# Side-chain swaps in an antibody Fv against a DUF6966 domain

The site on this DUF6966 domain-containing protein from Alteromonadales poses a problem of mixed chemistry. Glycine-rich loop and helical surface lie side by side, and greasy residues mingle with charges of both signs, so a binder must cover nonpolar surface without stranding polar groups. All structures and binding effects here are computed, not measured.

Target: MFDDMLSEMIELLKKSGNEHWTNWFQIAYDFNQSGKASESYRKVLGAYGGMGSFNDVFWNLPETEFARLEYLKGEIWNYAKANV

Starting Fv: VH: EVQLVESGPALVKPTQTLTLTCSFSGFSLSTSGVGVSWIRQPPGKALEWLALIYYFGGKDYITYSSSLKTRLTISKDTSKSQVVLTMTNMDPVDTATYYCARTGGDDYGTGSPLDLWGRGTLVTVSS VL: QPVLTQPPSASGTPGQRVTISCSGSSSLIRRSYISWYQQVPGTAPKLLIYGNNKRPSGVPDRFSGSKSATSASLAISGLQSEDEADYYCAAVDRRGNRRYVFGGGTKLTVL

Computed backbone of the complex, before any changes:
């Protein structure tokens, strides 16, 4: 569930060409896969915030993939916030 | 509690430089994703954004309205919890209420809204 | 300078649903988050909607926002007399220089 959403968002981030956020969420994914769920949630939440954050970036993606990434962005935050 | 208060002269003569100070409390401009903008509103007219300063990832970022860029300078003093705007070569058309406002105030941060505004300060430019 | 266009005025009677539009170029609207501000005469603006469609704590759910390819809309259902105010949309450009662009404002009258 959470790891599936992360994996899908990471693939979209790779397609967008943004190395910084791709690597950020890869670290969060790796934490999750190694049984460190709390570290994964905190790493995810550290990406979100105000100006300049993950939430403040326009992705170089086609419209449908852009919309999918925006959806996953919200759902991943909701999950991590609820379980941290 | 979080507050912003604008201060500066109520009256400025044409060609003079305006200096406005935004004094704030309850948040820090050393927090990633947090910033302050200046916005003005001529009497009876629309809001006009002027400038932004924000902090992210160890670095400060500044942007200006493209039409006013050559006249504006924004800076901050984190130790005093202040943001300062200067605007050169003032003209009667610059008469307006000047506001400072915070951006990036919640932990999700969607849309970087101007989520808290000062009360504003009226600056009149006349001879 | 990018432009956001709003109707200069709008009106409704108590209980009605009113929408206020905010239009701009498709490139500006697509790349921007839209926020809405309420300004009661003589007061500072107050954040009403952010991130296209999200409400901050304390804003009633009768206020809603939406975004399409070239426009954004603020909807007010169950119109009340205290909703009489000026309403501004703003775009925050997600590319390059994090710039704000305000619409011209809409004066809402409650009849």
């Amino acid at each position: 569930m959470f790891d599936d959403m992360l994996s899908e968002m990471i693939e979209l981030l790779k397609k967008s060409g943004n190395e910084h956020w791709t690597n950020w969420f890869q670290i969060a994914y790796d934490f999750n896969q190694s049984g460190k769920a709390s570290e994964s949630y905190r790493k995810v939440l550290g990406a979100y915030g105000g100006m300049g954050s993950f939430n403040d970036v326009f992705w170089n993606l086609p419209e449908t993939e852009f919309a999918r990434l925006e959806y996953l962005k919200g759902e991943i935050w909701n999950y991590a916030k609820a379980n941290v | 509690e979080v507050q912003l208060v604008e201060s500066g002269p109520a009256l400025v003569k044409p060609t003079q430089t305006l200096t406005l100070t935004c004094s704030f409390s309850g948040f820090s401009l050393s927090t990633s994703g947090v910033g302050v903008s200046w916005i003005r509103q001529p009497p009876g007219k629309a809001l006009e954004w002027l400038a932004l300063i924000y902090y992210f990832g160890g670095k400060d970022y500044i942007t200006y309205s493209s039409s006013l860029k050559t006249r504006l300078t924004i800076s901050k003093d984190t130790s005093k919890s202040q943001v300062v705007l200067t605007m050169t070569n003032m003209d009667p058309v610059d008469t307006a209420t000047y506001y400072c406002a915070r951006t990036g105030g919640d932990d999700y941060g969607t849309g970087s809204p101007l989520d808290l505004w000062g009360r504003g300060t009226l600056v009149t430019v006349s001879s | 300078q990018p432009v956001l266009t709003q109707p200069p005025s709008a009106s409704g009677t108590p209980g009605q649903r009113v929408t206020i539009s905010c239009s701009g170029s498709s490139s500006l609207i697509r790349r921007s988050y839209i926020s809405w501000y309420q300004q009661v005469p003589g007061t500072a603006p107050k954040l009403l909607i952010y991130g296209n469609n999200k409400r901050p704590s304390g804003v009633p759910d009768r206020f809603s926002g939406s975004k399409s390819a070239t426009s954004a809309s603020l909807a007010i259902s169950g119109l009340q007399s205290e909703d009489e105010a000026d309403y501004y949309c703003a775009a925050v450009d997600r590319r390059g220089n994090r710039r704000y662009v305000f619409g011209g404002g809409t004066k809402l009258t409650v009849l």

Numbering is sequential along each chain. Binder residues are marked heavy or light; all others belong to the target. The starting Fv, which has no reliable pose, is the first running best.

## 1. Heavy S112K

Heavy S112K, in CDR-H3, is predicted to be deleterious. Neither serine nor lysine yields a dependable pose, so contacts cannot explain the loss. Serine stays.

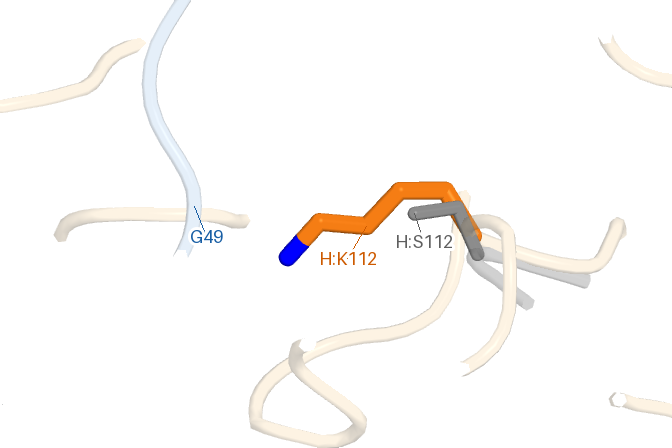
Heavy S112K near target G49, with the old binder laid onto the new pose; in close-ups, old side chains are gray, new ones orange and target residues blue. In every panel, a dashed line is a polar contact in that particular model; the text counts only contacts that most of the models share.

## 2. Heavy T110F

Heavy T110F, also in CDR-H3, is computed to be favorable and becomes the running best. A defined pose emerges, with phenylalanine against target Y48, K73, G74 and W77. Glycine leaves room on a helix face, which a flat ring probably covers better than small, polar threonine.

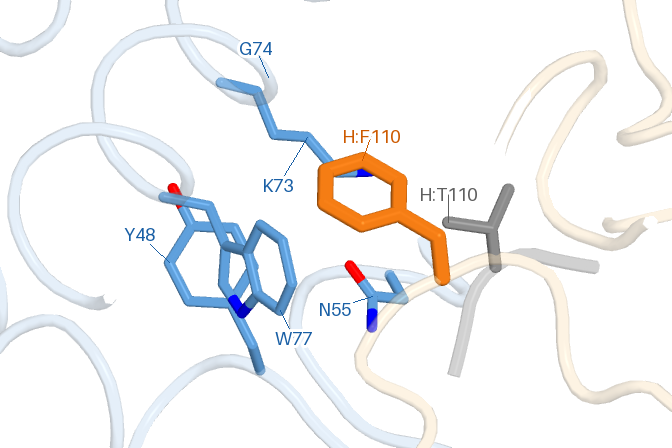
Heavy T110F with target Y48, N55, K73, G74 and W77.

## 3. Heavy G109P/F110Y, light R94Y

With heavy G109P/F110Y and light R94Y (CDR-L3), computed binding goes down, and none is kept. Proline reaches target Y48 and W77, but heavy Y110 only grazes the surface. Light Y94 hydrogen-bonds to D56, giving up arginine's salt bridge with E70 and its bond to the V57 backbone. Either weakened anchor could be responsible.

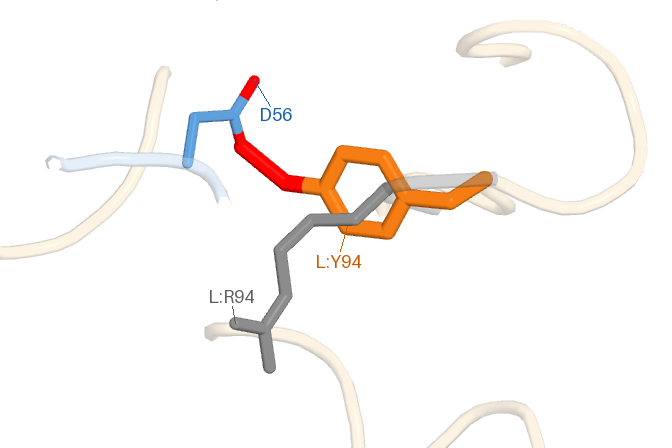
Light R94Y with target D56, the old binder laid onto the new pose.

## 4. Heavy F56Y, light R30G

Heavy F56Y (CDR-H2) with light R30G (CDR-L1) gives a predicted gain, and both are carried forward. Tyrosine lies on target G52 and S53 as phenylalanine did, while glycine forfeits a salt bridge with E63. Light R94 and light R98 gain hydrogen bonds to the N55 and D56 backbones, respectively. These may help, but neither swap can be credited alone.

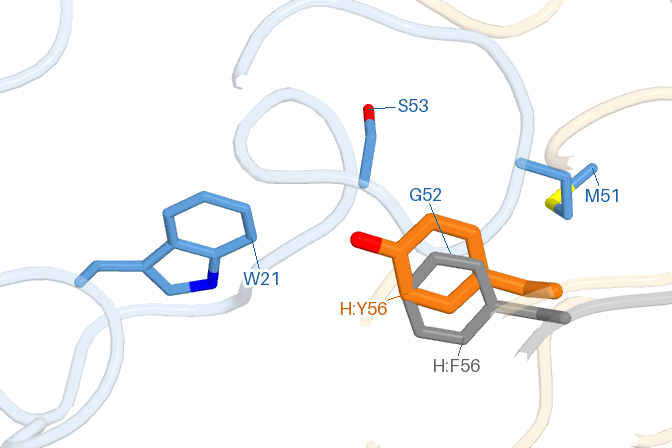
Heavy F56Y with target W21, M51, G52 and S53.

## 5. Light R94V

Light R94V is strongly disfavored by the calculation. Arginine bonds to the backbones of target N55 and V57, rests on D56 and F58, and pairs with E70, despite the nearby positive K73. Valine has neither that reach nor that charge, which probably explains why the pose becomes uncertain. Arginine stays.

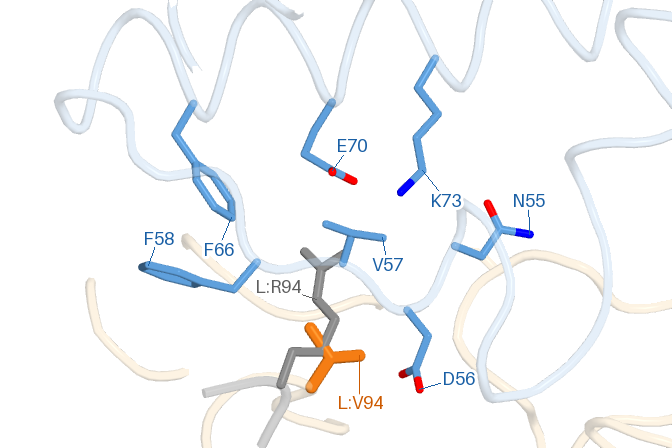
Light R94V with target N55, D56, V57, F58, F66, E70 and K73.

## 6. Light Y100W

Light Y100W, in CDR-L3, brings a predicted loss and is set aside. Tyrosine touches target M51, whereas tryptophan finds no stable contact. Heavy T103 gains contact with M51 as heavy L52 loses it, suggesting that the larger ring rearranges the packing around the methionine.

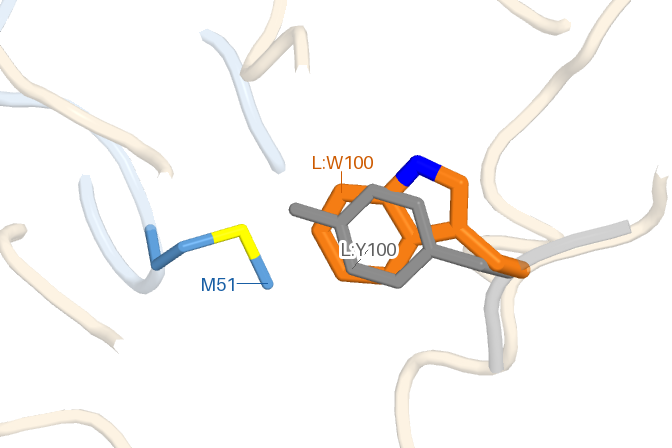
Light Y100W with target M51.

## 7. Heavy G109P, light G30R/K54N

Heavy G109P with light G30R/K54N is predicted to be beneficial, and all enter the running best. Where glycine hardly met the target, proline sits against Y48 and W77, and the backbones of heavy Y108 and heavy G111 gain hydrogen bonds to N55. The restored light R30 only brushes F58, and light N54 (CDR-L2) loses lysine's faint contact with N78. Proline may usefully stiffen CDR-H3, although its effect is not isolated.

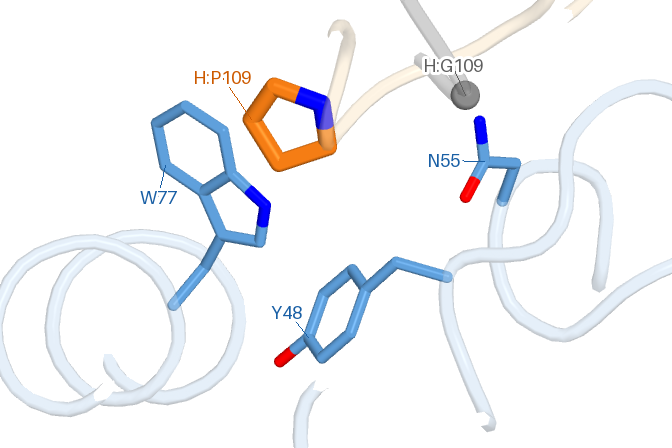
Heavy G109P with target Y48, N55 and W77, the old binder laid onto the new pose.

## 8. Heavy F110Y

Heavy F110Y alone is predicted to be neutral, so phenylalanine stays. Both rings cover target E70, K73 and G74, and tyrosine adds hydrogen bonds to the E70 and G74 backbones. These may merely repay the cost of taking its hydroxyl out of water.

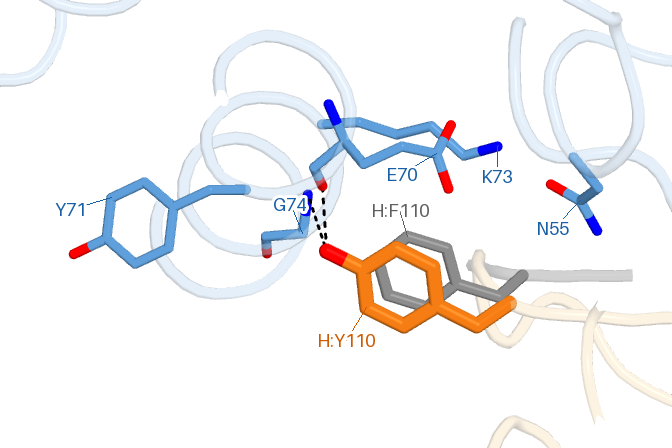
Heavy F110Y with target N55, E70, Y71, K73 and G74.

## 9. Heavy Y54L/F110Y, light R30G

Computed binding goes down sharply with heavy Y54L/F110Y and light R30G, and the variant is dropped. Heavy L54 (CDR-H2) still meets target M51, but heavy Y110 retains only G74, and light G30 makes no lasting contact. Heavy G111 and heavy S112 lose their hydrogen bonds to N55 and M51. Because the other swaps have been tolerated, suspicion falls on Y54L, though a combined effect is possible.

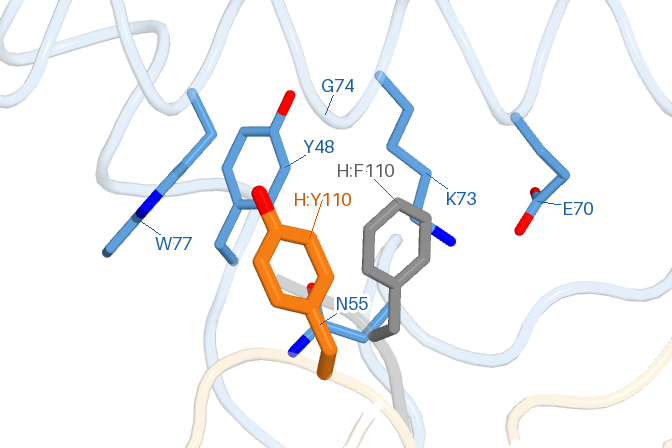
Heavy F110Y with target Y48, N55, E70, K73, G74 and W77.

## 10. Heavy P109M/F110R, light Y33H

Heavy P109M/F110R with light Y33H (CDR-L1) is computed to be highly unfavorable and is discarded. No credible pose remains. The swaps remove the proline and phenylalanine packing, along with light Y33's hydrogen bonds to target E70 and K73. Arginine may also be repelled by K73, but the causes cannot be separated.

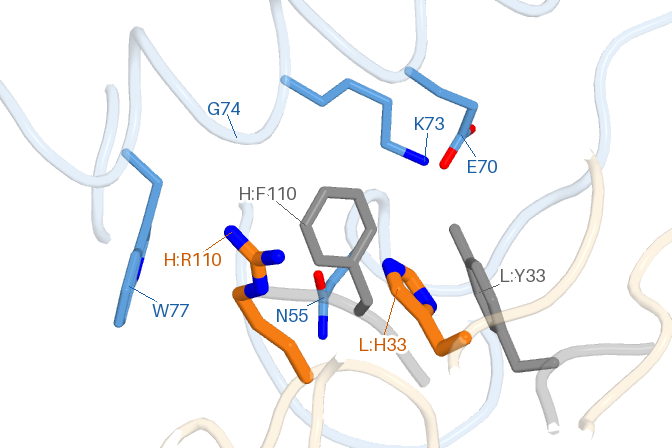
Heavy F110R and light Y33H with target N55, E70, K73, G74 and W77.

## 11. Heavy D106N/S112T

Heavy D106N/S112T, both in CDR-H3, leaves computed binding essentially unchanged and is not adopted. Heavy position 106 only skims target Y48 either way. Threonine trades serine's hydrogen bond to the M51 backbone for added packing on G50, perhaps an even exchange.

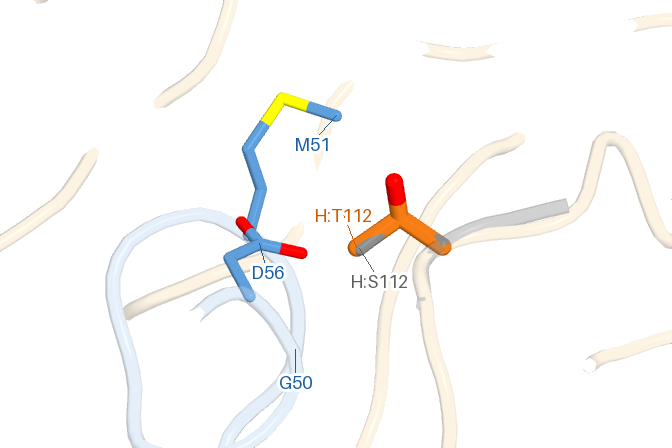
Heavy S112T with target G50, M51 and D56.

## 12. Light Y100W

Light Y100W, on the present background, is favored by the calculation and joins the running best. Tryptophan again gives up tyrosine's contact with target M51, so contacts do not explain the gain. The reversal from variant 6 suggests a dependence on the swaps adopted in variant 7.

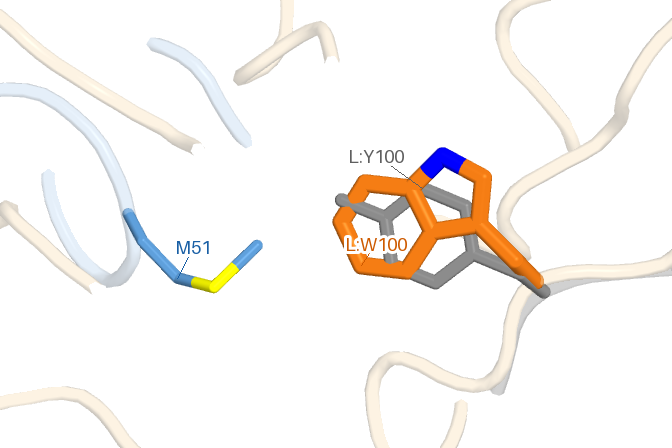
Light Y100W with target M51.

## 13. Heavy G111D

Heavy G111D, in CDR-H3, produces a large predicted loss. Glycine's backbone hydrogen-bonds to both the backbone and side chain of target N55, which aspartate scarcely reaches. Neighboring contacts with M51 and K73 also go. This close approach probably leaves little room for a side chain, especially an acidic one near D56. Glycine stays.

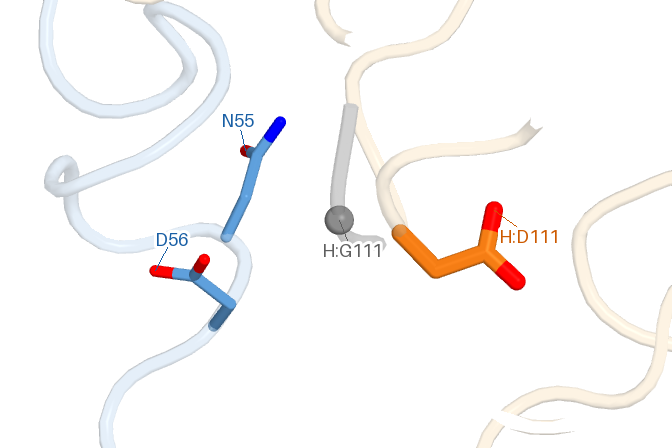
Heavy G111D with target N55 and D56.

## 14. Heavy D107V

Heavy D107V, in CDR-H3, is computed to be unfavorable, and aspartate is retained. Aspartate lightly touches target W77 and K81, valine only W77. Lost attraction to the lysine is plausible, but such marginal contacts explain little.

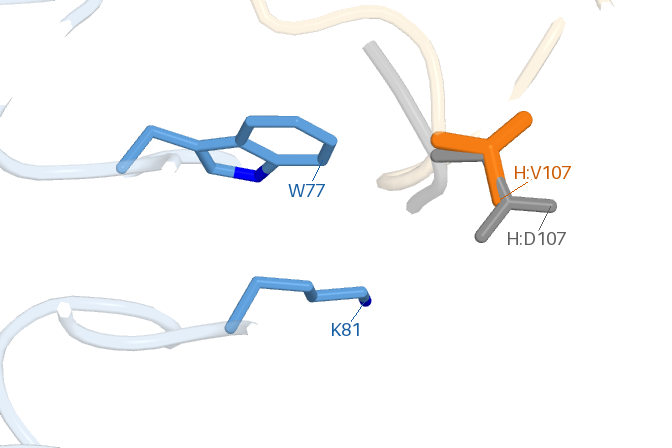
Heavy D107V with target W77 and K81.

## 15. Light R94H

Light R94H is predicted to be deleterious and is not kept. Histidine preserves packing on target F58 and bonds to D56, but loses the E70 salt bridge and the V57 backbone bond. As with tyrosine and valine, the missing feature appears to be a long, positively charged side chain.

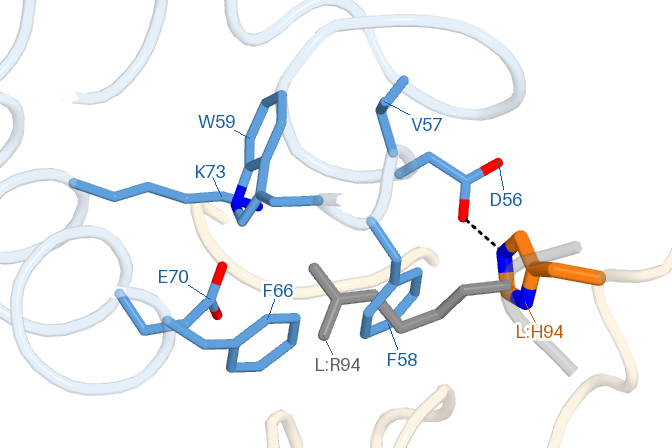
Light R94H with target D56, V57, F58, W59, F66, E70 and K73.

## 16. Heavy S32T/P109V

The calculation strongly disfavors heavy S32T/P109V, and neither swap is retained. Threonine, in CDR-H1, loses serine's slight contact with target G49. Valine still covers Y48 and W77 and adds a backbone bond to N55, yet heavy G111 and heavy S112 lose their bonds to N55 and M51. This hints that proline shapes the loop, although S32T may contribute.

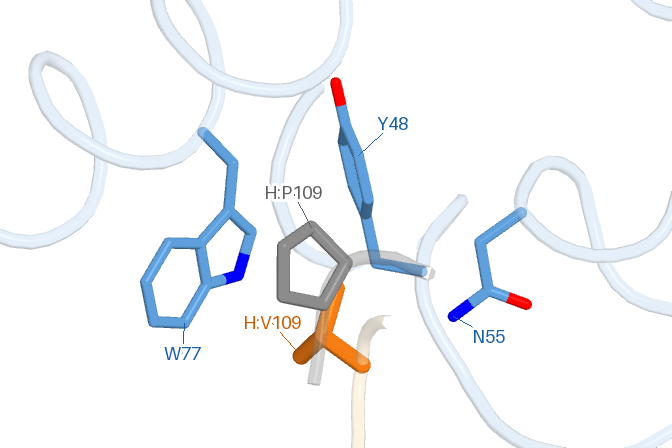
Heavy P109V with target Y48, N55 and W77.

## 17. Heavy G33D/G111S

Heavy G33D (CDR-H1) with heavy G111S gives a steep predicted loss and is rejected. The glycines make backbone-to-backbone hydrogen bonds with target M51 and N55, respectively, and without them the pose is unresolved. Added side chains at either position could obstruct that approach.

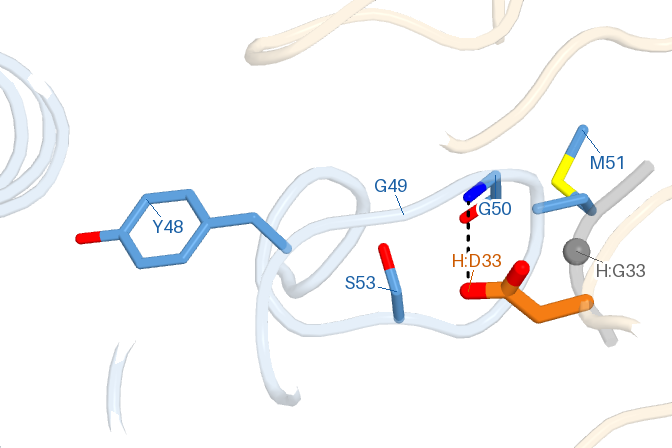
Heavy G33D with target Y48, G49, G50, M51 and S53.

## What the predictions favor

The overall best is variant 12, carrying heavy F56Y/G109P/T110F and light K54N/Y100W. Its modelled interface is confident, and its predicted binding is far better than that of the start.

Final Fv: VH: EVQLVESGPALVKPTQTLTLTCSFSGFSLSTSGVGVSWIRQPPGKALEWLALIYYYGGKDYITYSSSLKTRLTISKDTSKSQVVLTMTNMDPVDTATYYCARTGGDDYPFGSPLDLWGRGTLVTVSS VL: QPVLTQPPSASGTPGQRVTISCSGSSSLIRRSYISWYQQVPGTAPKLLIYGNNNRPSGVPDRFSGSKSATSASLAISGLQSEDEADYYCAAVDRRGNRRWVFGGGTKLTVL

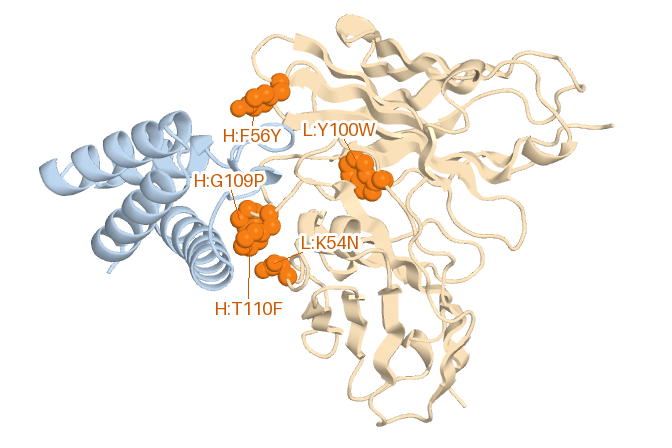
The final complex, with the target pale blue, the binder pale orange and side chains that differ from the start as orange spheres.

On the target's helical face, the predictions favor phenylalanine or tyrosine at heavy 110, over G74 and between E70 and K73. The best design pairs this with proline at heavy 109 against Y48 and W77, and light Y33 bonding to E70 and K73. Arginine is preferred at light 94, where it links E70 to the V57 backbone.

Along the target's glycine-rich loop, the models surround M51 with heavy L52, Y54, T103 and S112 and with light R98, which also pairs with D56. Heavy Y56 covers G52 and S53. Glycine is favored at heavy 111, and possibly heavy 33, where backbone meets backbone.

The calculations argue against crowding those glycines, removing the charge at light 94 or heavy 107, or assuming that an added hydrogen bond brings a gain. Tryptophan at light 100 is favored only in context.